# Side-chain swaps in a minibinder for a HicB-like antitoxin

The binder covers a patch of strands, their adjoining loops and part of a helix on a bacterial protein containing a HicB-like antitoxin domain. This surface combines hydrophobic side chains, exposed backbone and several acidic groups.

Target sequence: MFNDLWNCEMTVRYPALIDGEKGAYGVVFPDMDGVVAMGETIDEAIINAEEALRDYALEMERDNAPLAEPSALEEVSVPGGSMLTSVPLIRLAGKPVRANMMLDADVLDFIDKESTRRKMTRTSYVNWMTRRIAQMGG

The 67-residue minibinder lays two helices across the patch.

Starting sequence: MNVELTETEILYVRSFILYSKKELKKIKKDIKEGNYEEAERKAEELLKLAESLINHIEEGQEKRAKQ

Predicted starting complex, target first:
Amino acid sequence: MFNDLWNCEMTVRYPALIDGEKGAYGVVFPDMDGVVAMGETIDEAIINAEEALRDYALEMERDNAPLAEPSALEEVSVPGGSMLTSVPLIRLAGKPVRANMMLDADVLDFIDKESTRRKMTRTSYVNWMTRRIAQMGG
Amino acid sequence: MNVELTETEILYVRSFILYSKKELKKIKKDIKEGNYEEAERKAEELLKLAESLINHIEEGQEKRAKQ
């Protein structure tokens, strides 16, 4: 279970285009139709894009449809005013499971501060942070 | 007169339409199953996304119109 999460799709990254200004950023994927994300900040838009990409991939898997292979970043046409970035496909394999843990006070404070800043619940932030660390190889 | 939508703007619009179709189906299912809070949350998020997309495209068009 845990190994399947880390091993399955940790290395796949898709090019993404970011447009916009403060309060109105958008993210789209040149390799895929129907995957779009927005955010008030670039960071929020990228987080939402990661989630949108994951949901899209799960739907394609459910439908037994192939997922497009990512284009090489240097081959993506980047329109003026757009930014090119790379968004990881991070898959979640299981249902949420209740767990109790003891955290250092400063760790918990950081988690609460970051989750509030990102407009996420504590639980969502911890899941997101962990998946992101796994994509980076630890 | 300036040009219509850029290639990237067309991609945003097409992607949003496809995404909206899927989200609306989920909202209808939530309503049918009595999950009204989830349906309302999804509708609010979809509305915010639509407003953000419209603003994003309009800003790009205004910028090009000033050239």

All structures and outcomes here are computed predictions, not experimental measurements. Each mutant is compared with the working design, the best sequence up to that point.

## F16→M

Does the F16→M mutant bind more tightly than the starting design? No, it is predicted to bind about as tightly. Either side chain on the first helix only grazes target V36, so F16 stays.

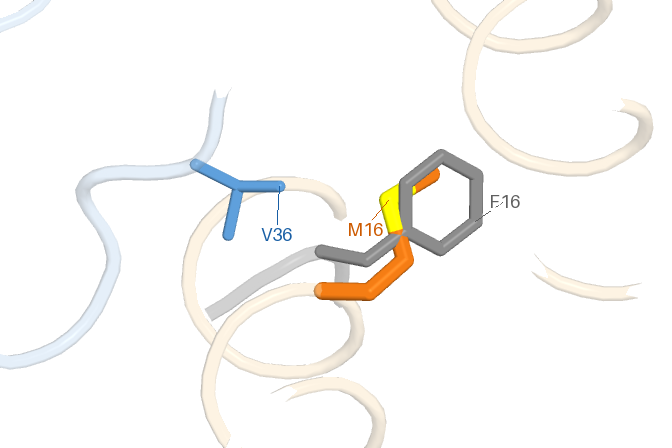
F16→M beside target V36, with the old side chain gray, the new one orange and target residues blue. In every panel, a dashed line is a polar contact in that particular model; the discussion ignores those that don't recur across predictions.

## K22→R

How does K22→R change affinity? It probably raises it, according to the prediction. Arginine keeps lysine's salt bridge from the first helix to target E59, and also rests against target Y56 and hydrogen-bonds to the target's G34 backbone. Its broad guanidinium group likely helps by reaching several partners at once. R22 joins the working design.

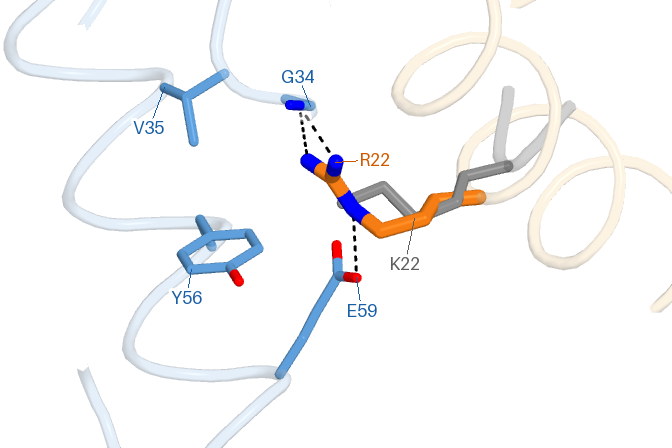
K22→R with target G34, Y56 and E59.

## S15→N

Which direction does binding move with S15→N? Predicted binding stays flat. Serine on the first helix lies against target G34 and V36, while asparagine touches V28 and G34 and hydrogen-bonds to the G34 backbone. The exchange brings no evident benefit, so S15 stays.

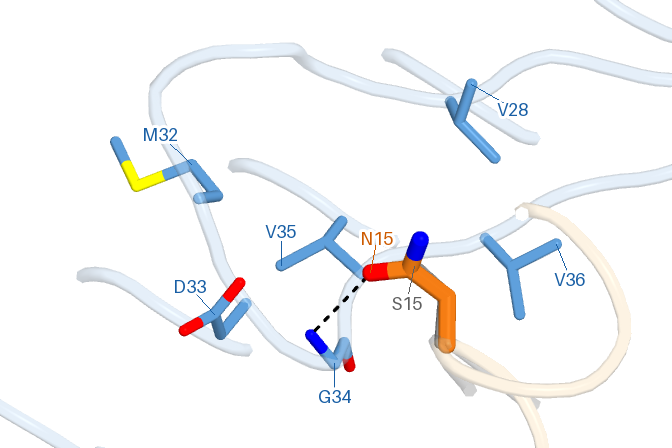
S15→N with target V28, G34 and V36.

## L53→M

Would L53→M bind better or worse than the working design? Neither, as it is predicted to bind about the same. On the second helix, methionine sits against target M38, which leucine only brushes, but the closer contact earns nothing. L53 is retained.

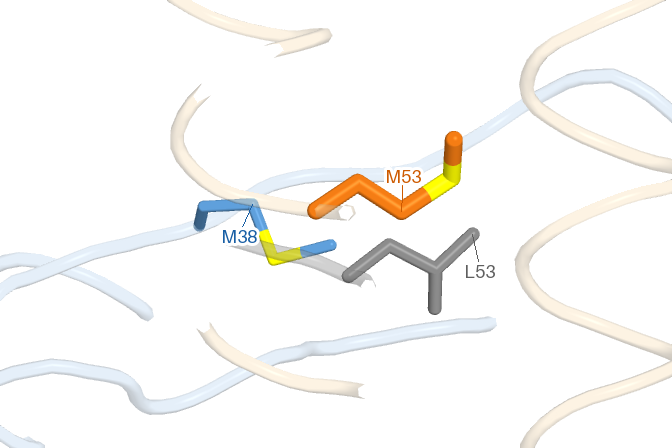
L53→M beside target M38.

## S15→W

Does S15→W tighten binding? No, modelled binding is far weaker. Serine fits against target G34 and V36, whereas the mutant cannot be placed reliably on the target. A space that accepts asparagine is probably too small for tryptophan, and the swap is dropped.

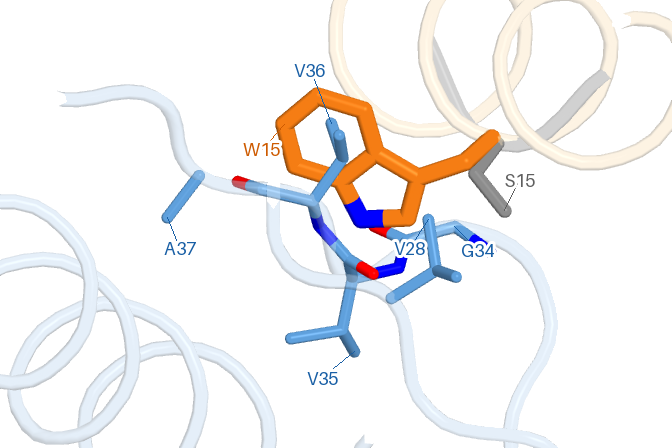
S15→W laid onto the earlier design's pose, near target V28, G34 and V36.

## L11→P

What does L11→P do to affinity? It is expected to lower it. Leucine meets target V28, and with proline no dependable bound arrangement emerges. Proline offers less hydrophobic reach and may distort the first helix, so L11 stays.

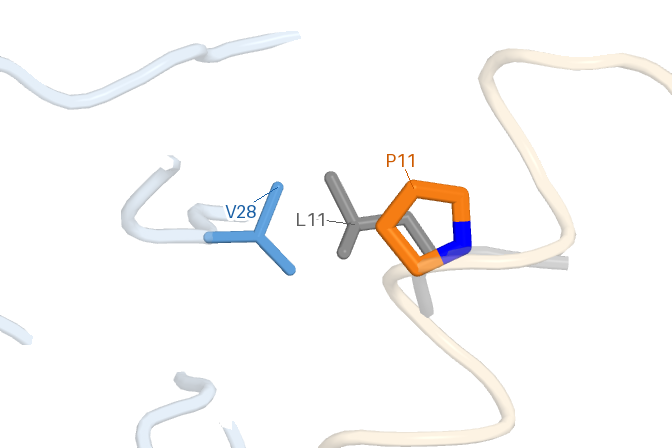
L11→P laid onto the earlier design's pose, beside target V28.

## R14→Y/Y19→T

Which way does binding move with R14→Y/Y19→T? Nowhere much, in the prediction. On the first helix, Y14 lies against target D33 in place of arginine's salt bridge, while T19 hydrogen-bonds to the backbone of target G34, which Y19 only skimmed. The effects may cancel or both be small. Neither swap is kept.

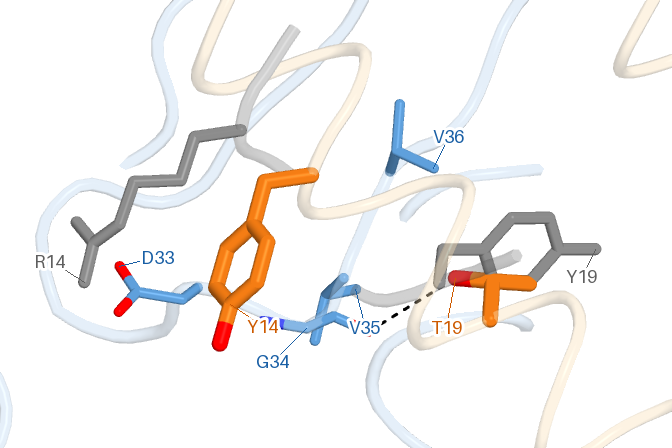
R14→Y/Y19→T with target D33 and G34.

## E59→K

Would E59→K bind better or worse than the working design? Better, by prediction. The binder's glutamate, on the second helix, sits close to the like charge of target E21, whereas lysine settles against target E21 and A24. Replacing repulsion with a complementary charge is the likely benefit, and K59 is carried forward.

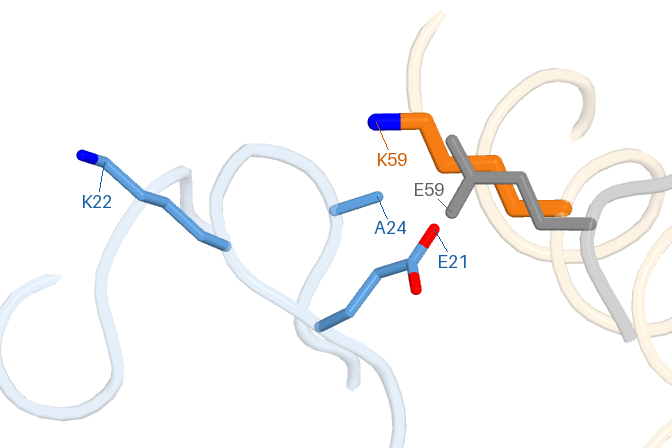
E59→K with target E21 and A24.

## N55→D

Does the N55→D mutant hold the target more tightly? No, computed binding is about equal. Both side chains on the second helix hardly reach target G23 and A24, which may be why the added charge matters little. N55 remains.

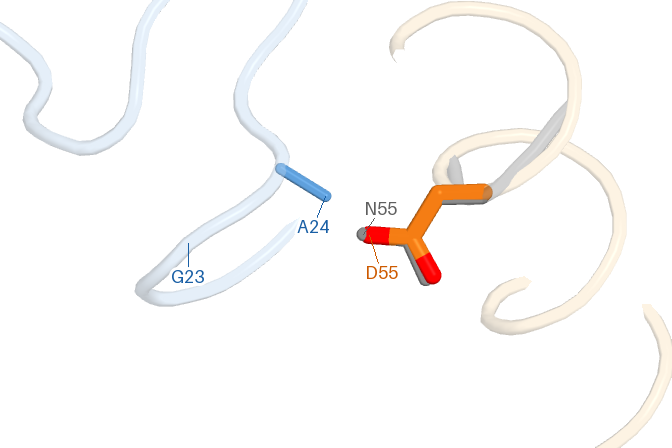
N55→D near target G23 and A24.

## L18→N

How does L18→N affect affinity? Predicted affinity rises. Leucine on the first helix covers target D33 and G34, while asparagine hydrogen-bonds to both the side chain and backbone of D33. A polar amide seems to suit this acidic loop better than a hydrocarbon does. N18 enters the working design.

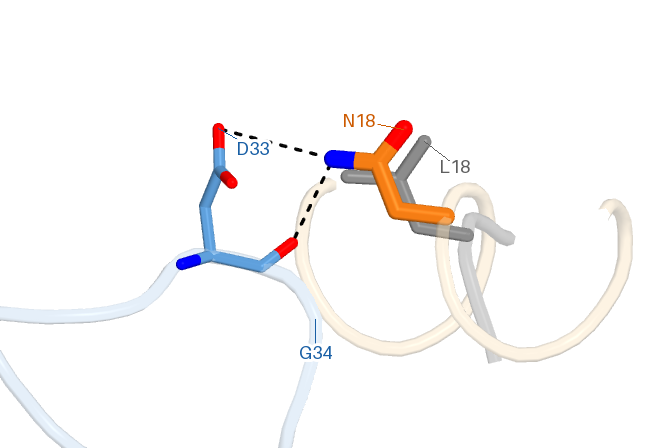
L18→N with target D33 and G34.

## E23→R/K59→Y

Where does binding go with E23→R/K59→Y? Downward, as modelled. On the first helix, E23 lies near the like charge of target E59, but R23 finds no lasting partner. Binder Y59 still touches target E21, with a hydrogen bond replacing lysine's salt bridge. Losing that charge pair may be the cost, though the swaps are not tested separately. Both are discarded.

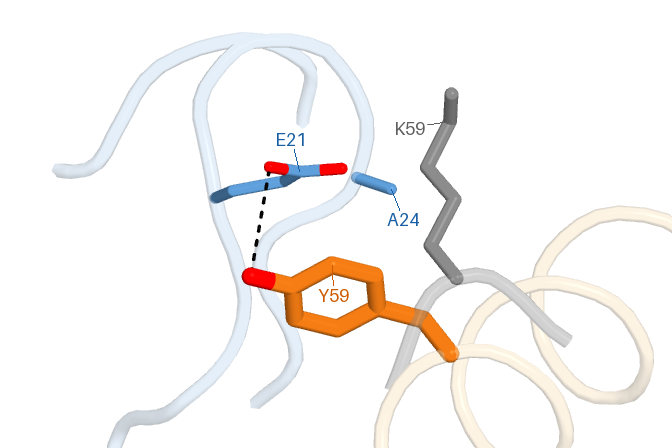
K59→Y with target E21 and A24.

## R14→M/H56→Y

Would R14→M/H56→Y bind better or worse? It is predicted to bind far worse. M14 loses arginine's contact with target D33. On the second helix, H56 hydrogen-bonds to target D19 and the A24 backbone while nestling against D19 and M38. Tyrosine keeps the D19 contacts and touches G20, but gives up A24 and M38. This pair alone cannot show which loss matters, and neither swap is kept.

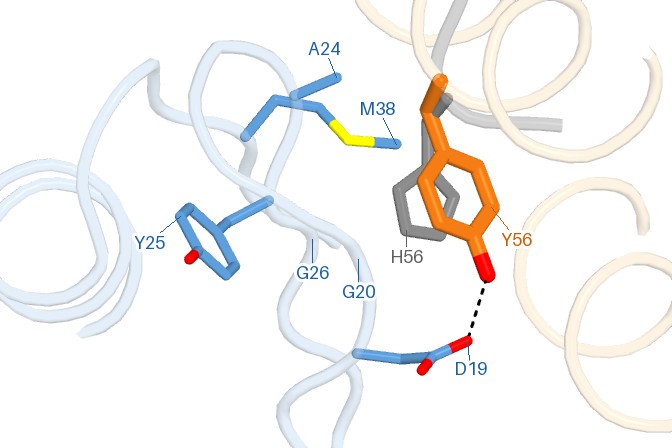
H56→Y with target D19, G20, A24 and M38.

## R14→K

Does R14→K make for tighter binding? No, the prediction is essentially unchanged. Arginine leans on target D33 and lysine scarcely reaches it, suggesting that this contact contributes little. R14 stays in the working design.

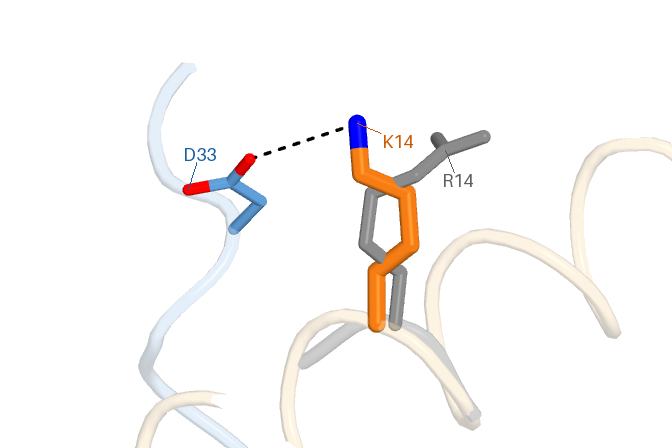
R14→K beside target D33.

## K26→Q

How does K26→Q change affinity? It probably leaves it unchanged, going by the model. Glutamine on the first helix loses lysine's salt bridge to target E59, and binder K59 loses its bridge to target E21. The contacts do not explain why these losses are tolerated. K26 is retained.

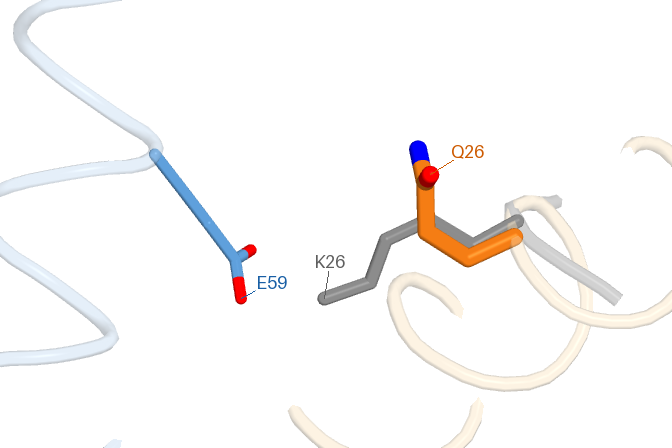
K26→Q beside target E59.

## H56→Y

Which direction does binding take with H56→Y alone? Predicted binding falls steeply. Tyrosine again holds target D19 and touches G20, without histidine's contacts to the A24 backbone and M38. This swap is thus enough to account for the large drop with R14→M/H56→Y, and H56 stays.

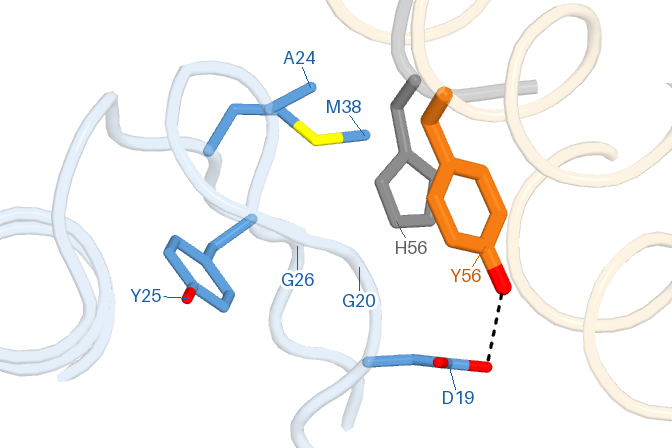
H56→Y among target D19, G20, A24 and M38.

## L53→M in a new background

Would L53→M bind better or worse now that R22, K59 and N18 are present? Worse, the model predicts. Both side chains now meet target M38. Elsewhere, binder T8 gains contacts with target D19 and S82, while binder L11 and S15 lose target D33 and binder Y12 loses a hydrogen bond to the target's V27 backbone. Methionine may shift how the binder sits, making a once neutral swap costly. L53 remains.

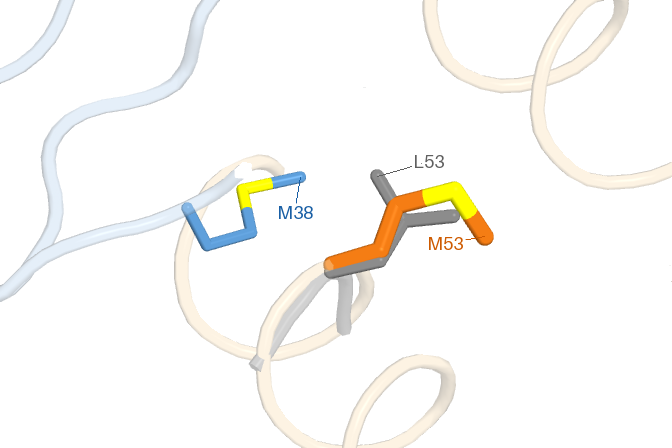
L53→M next to target M38.

## H56→R

Does H56→R bind more tightly than the working design? No, it is predicted to bind far less tightly. Arginine forms a salt bridge with target D19 and still meets M38, but like tyrosine it lacks the hydrogen bond to the target's A24 backbone. Histidine's compact ring probably links D19 and A24 in a way neither larger residue can, and it is kept.

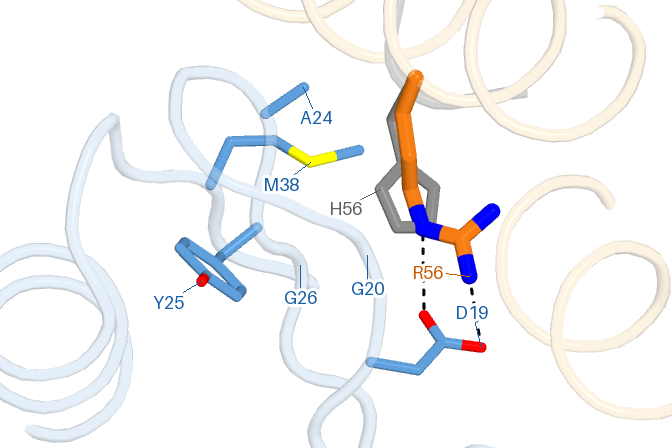
H56→R with target D19, A24 and M38.

## R22→Y/N55→Q

What happens to affinity with R22→Y/N55→Q? Computed affinity drops. Y22 lies against target E59 and M60, giving up arginine's salt bridge to E59, hydrogen bond to the G34 backbone and contact with target Y56. Q55 sits closer to target A24 than asparagine does, and binder K59 loses its salt bridge to target E21. Losing arginine is a plausible cause, but neither swap is isolated. Both are dropped.

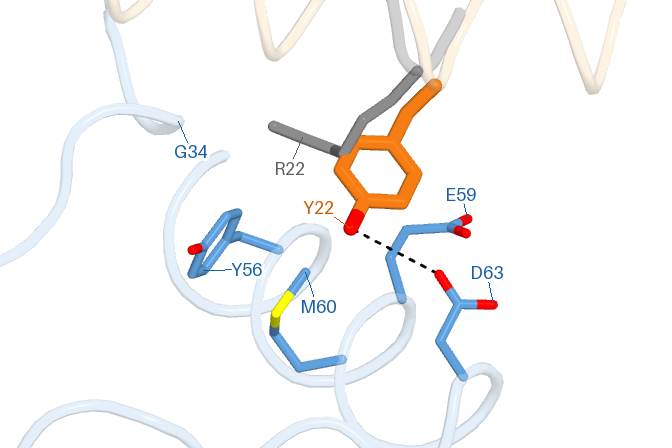
R22→Y with target G34, Y56, E59 and M60.

## Y12→T/R14→K

Which way does binding move with Y12→T/R14→K? Upward, in the prediction. On the first helix, Y12 spreads across the target's strands, hydrogen-bonding to D19 and the G26 and V27 backbone, whereas T12 only brushes target V28, V36 and M38. K14 forms a salt bridge with target D33, which arginine merely touched. Binder E7 gains contact with target P79 and binder T8 with target D19 and S82, while binder L11 and S15 lose some packing.

R14→K alone was neutral, which points to T12 or the combination. A smaller residue may let the helix settle differently, though the contacts do not clearly explain the gain. Both swaps are kept.

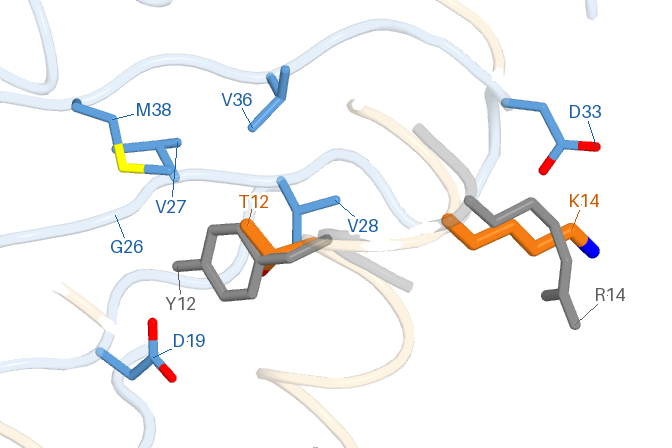
Y12→T/R14→K with target D19, V28, D33, V36 and M38.

## The design and what the target favors

The best design of the series carries Y12→T/R14→K/L18→N/K22→R/E59→K. It is predicted to bind far better than the start, with a confidently modelled interface.

Final sequence: MNVELTETEILTVKSFINYSKRELKKIKKDIKEGNYEEAERKAEELLKLAESLINHIEKGQEKRAKQ

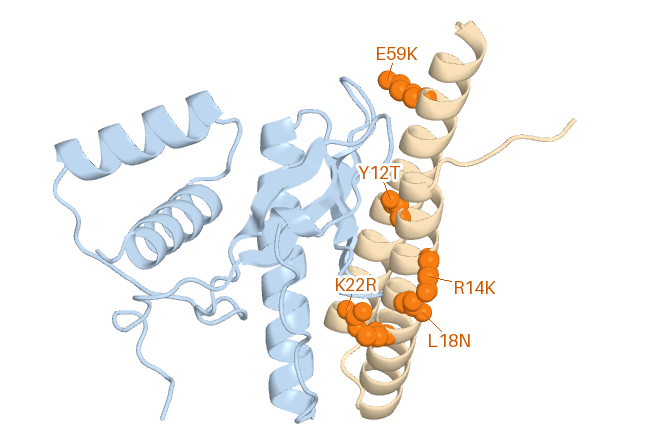
The whole final complex, with the target pale blue, the binder pale orange and side chains that differ from the start as orange spheres.

Facing the target's acidic groups, the predictions favor arginine at binder position 22 for target E59 and the G34 backbone, lysine at 59 near target E21, and asparagine at 18 beside target D33. They strongly favor histidine at 56, linking target D19 to the A24 backbone. Over the strands, they favor leucines at binder positions 11 and 53 against target V28 and M38, a small side chain at 15, and threonine at 12 when paired with lysine at 14.

Binder positions 16, 26 and 55 tolerate the single swaps tried. The predictions argue against proline at 11, tryptophan at 15, tyrosine or arginine at 56, and an acidic side chain facing target E21.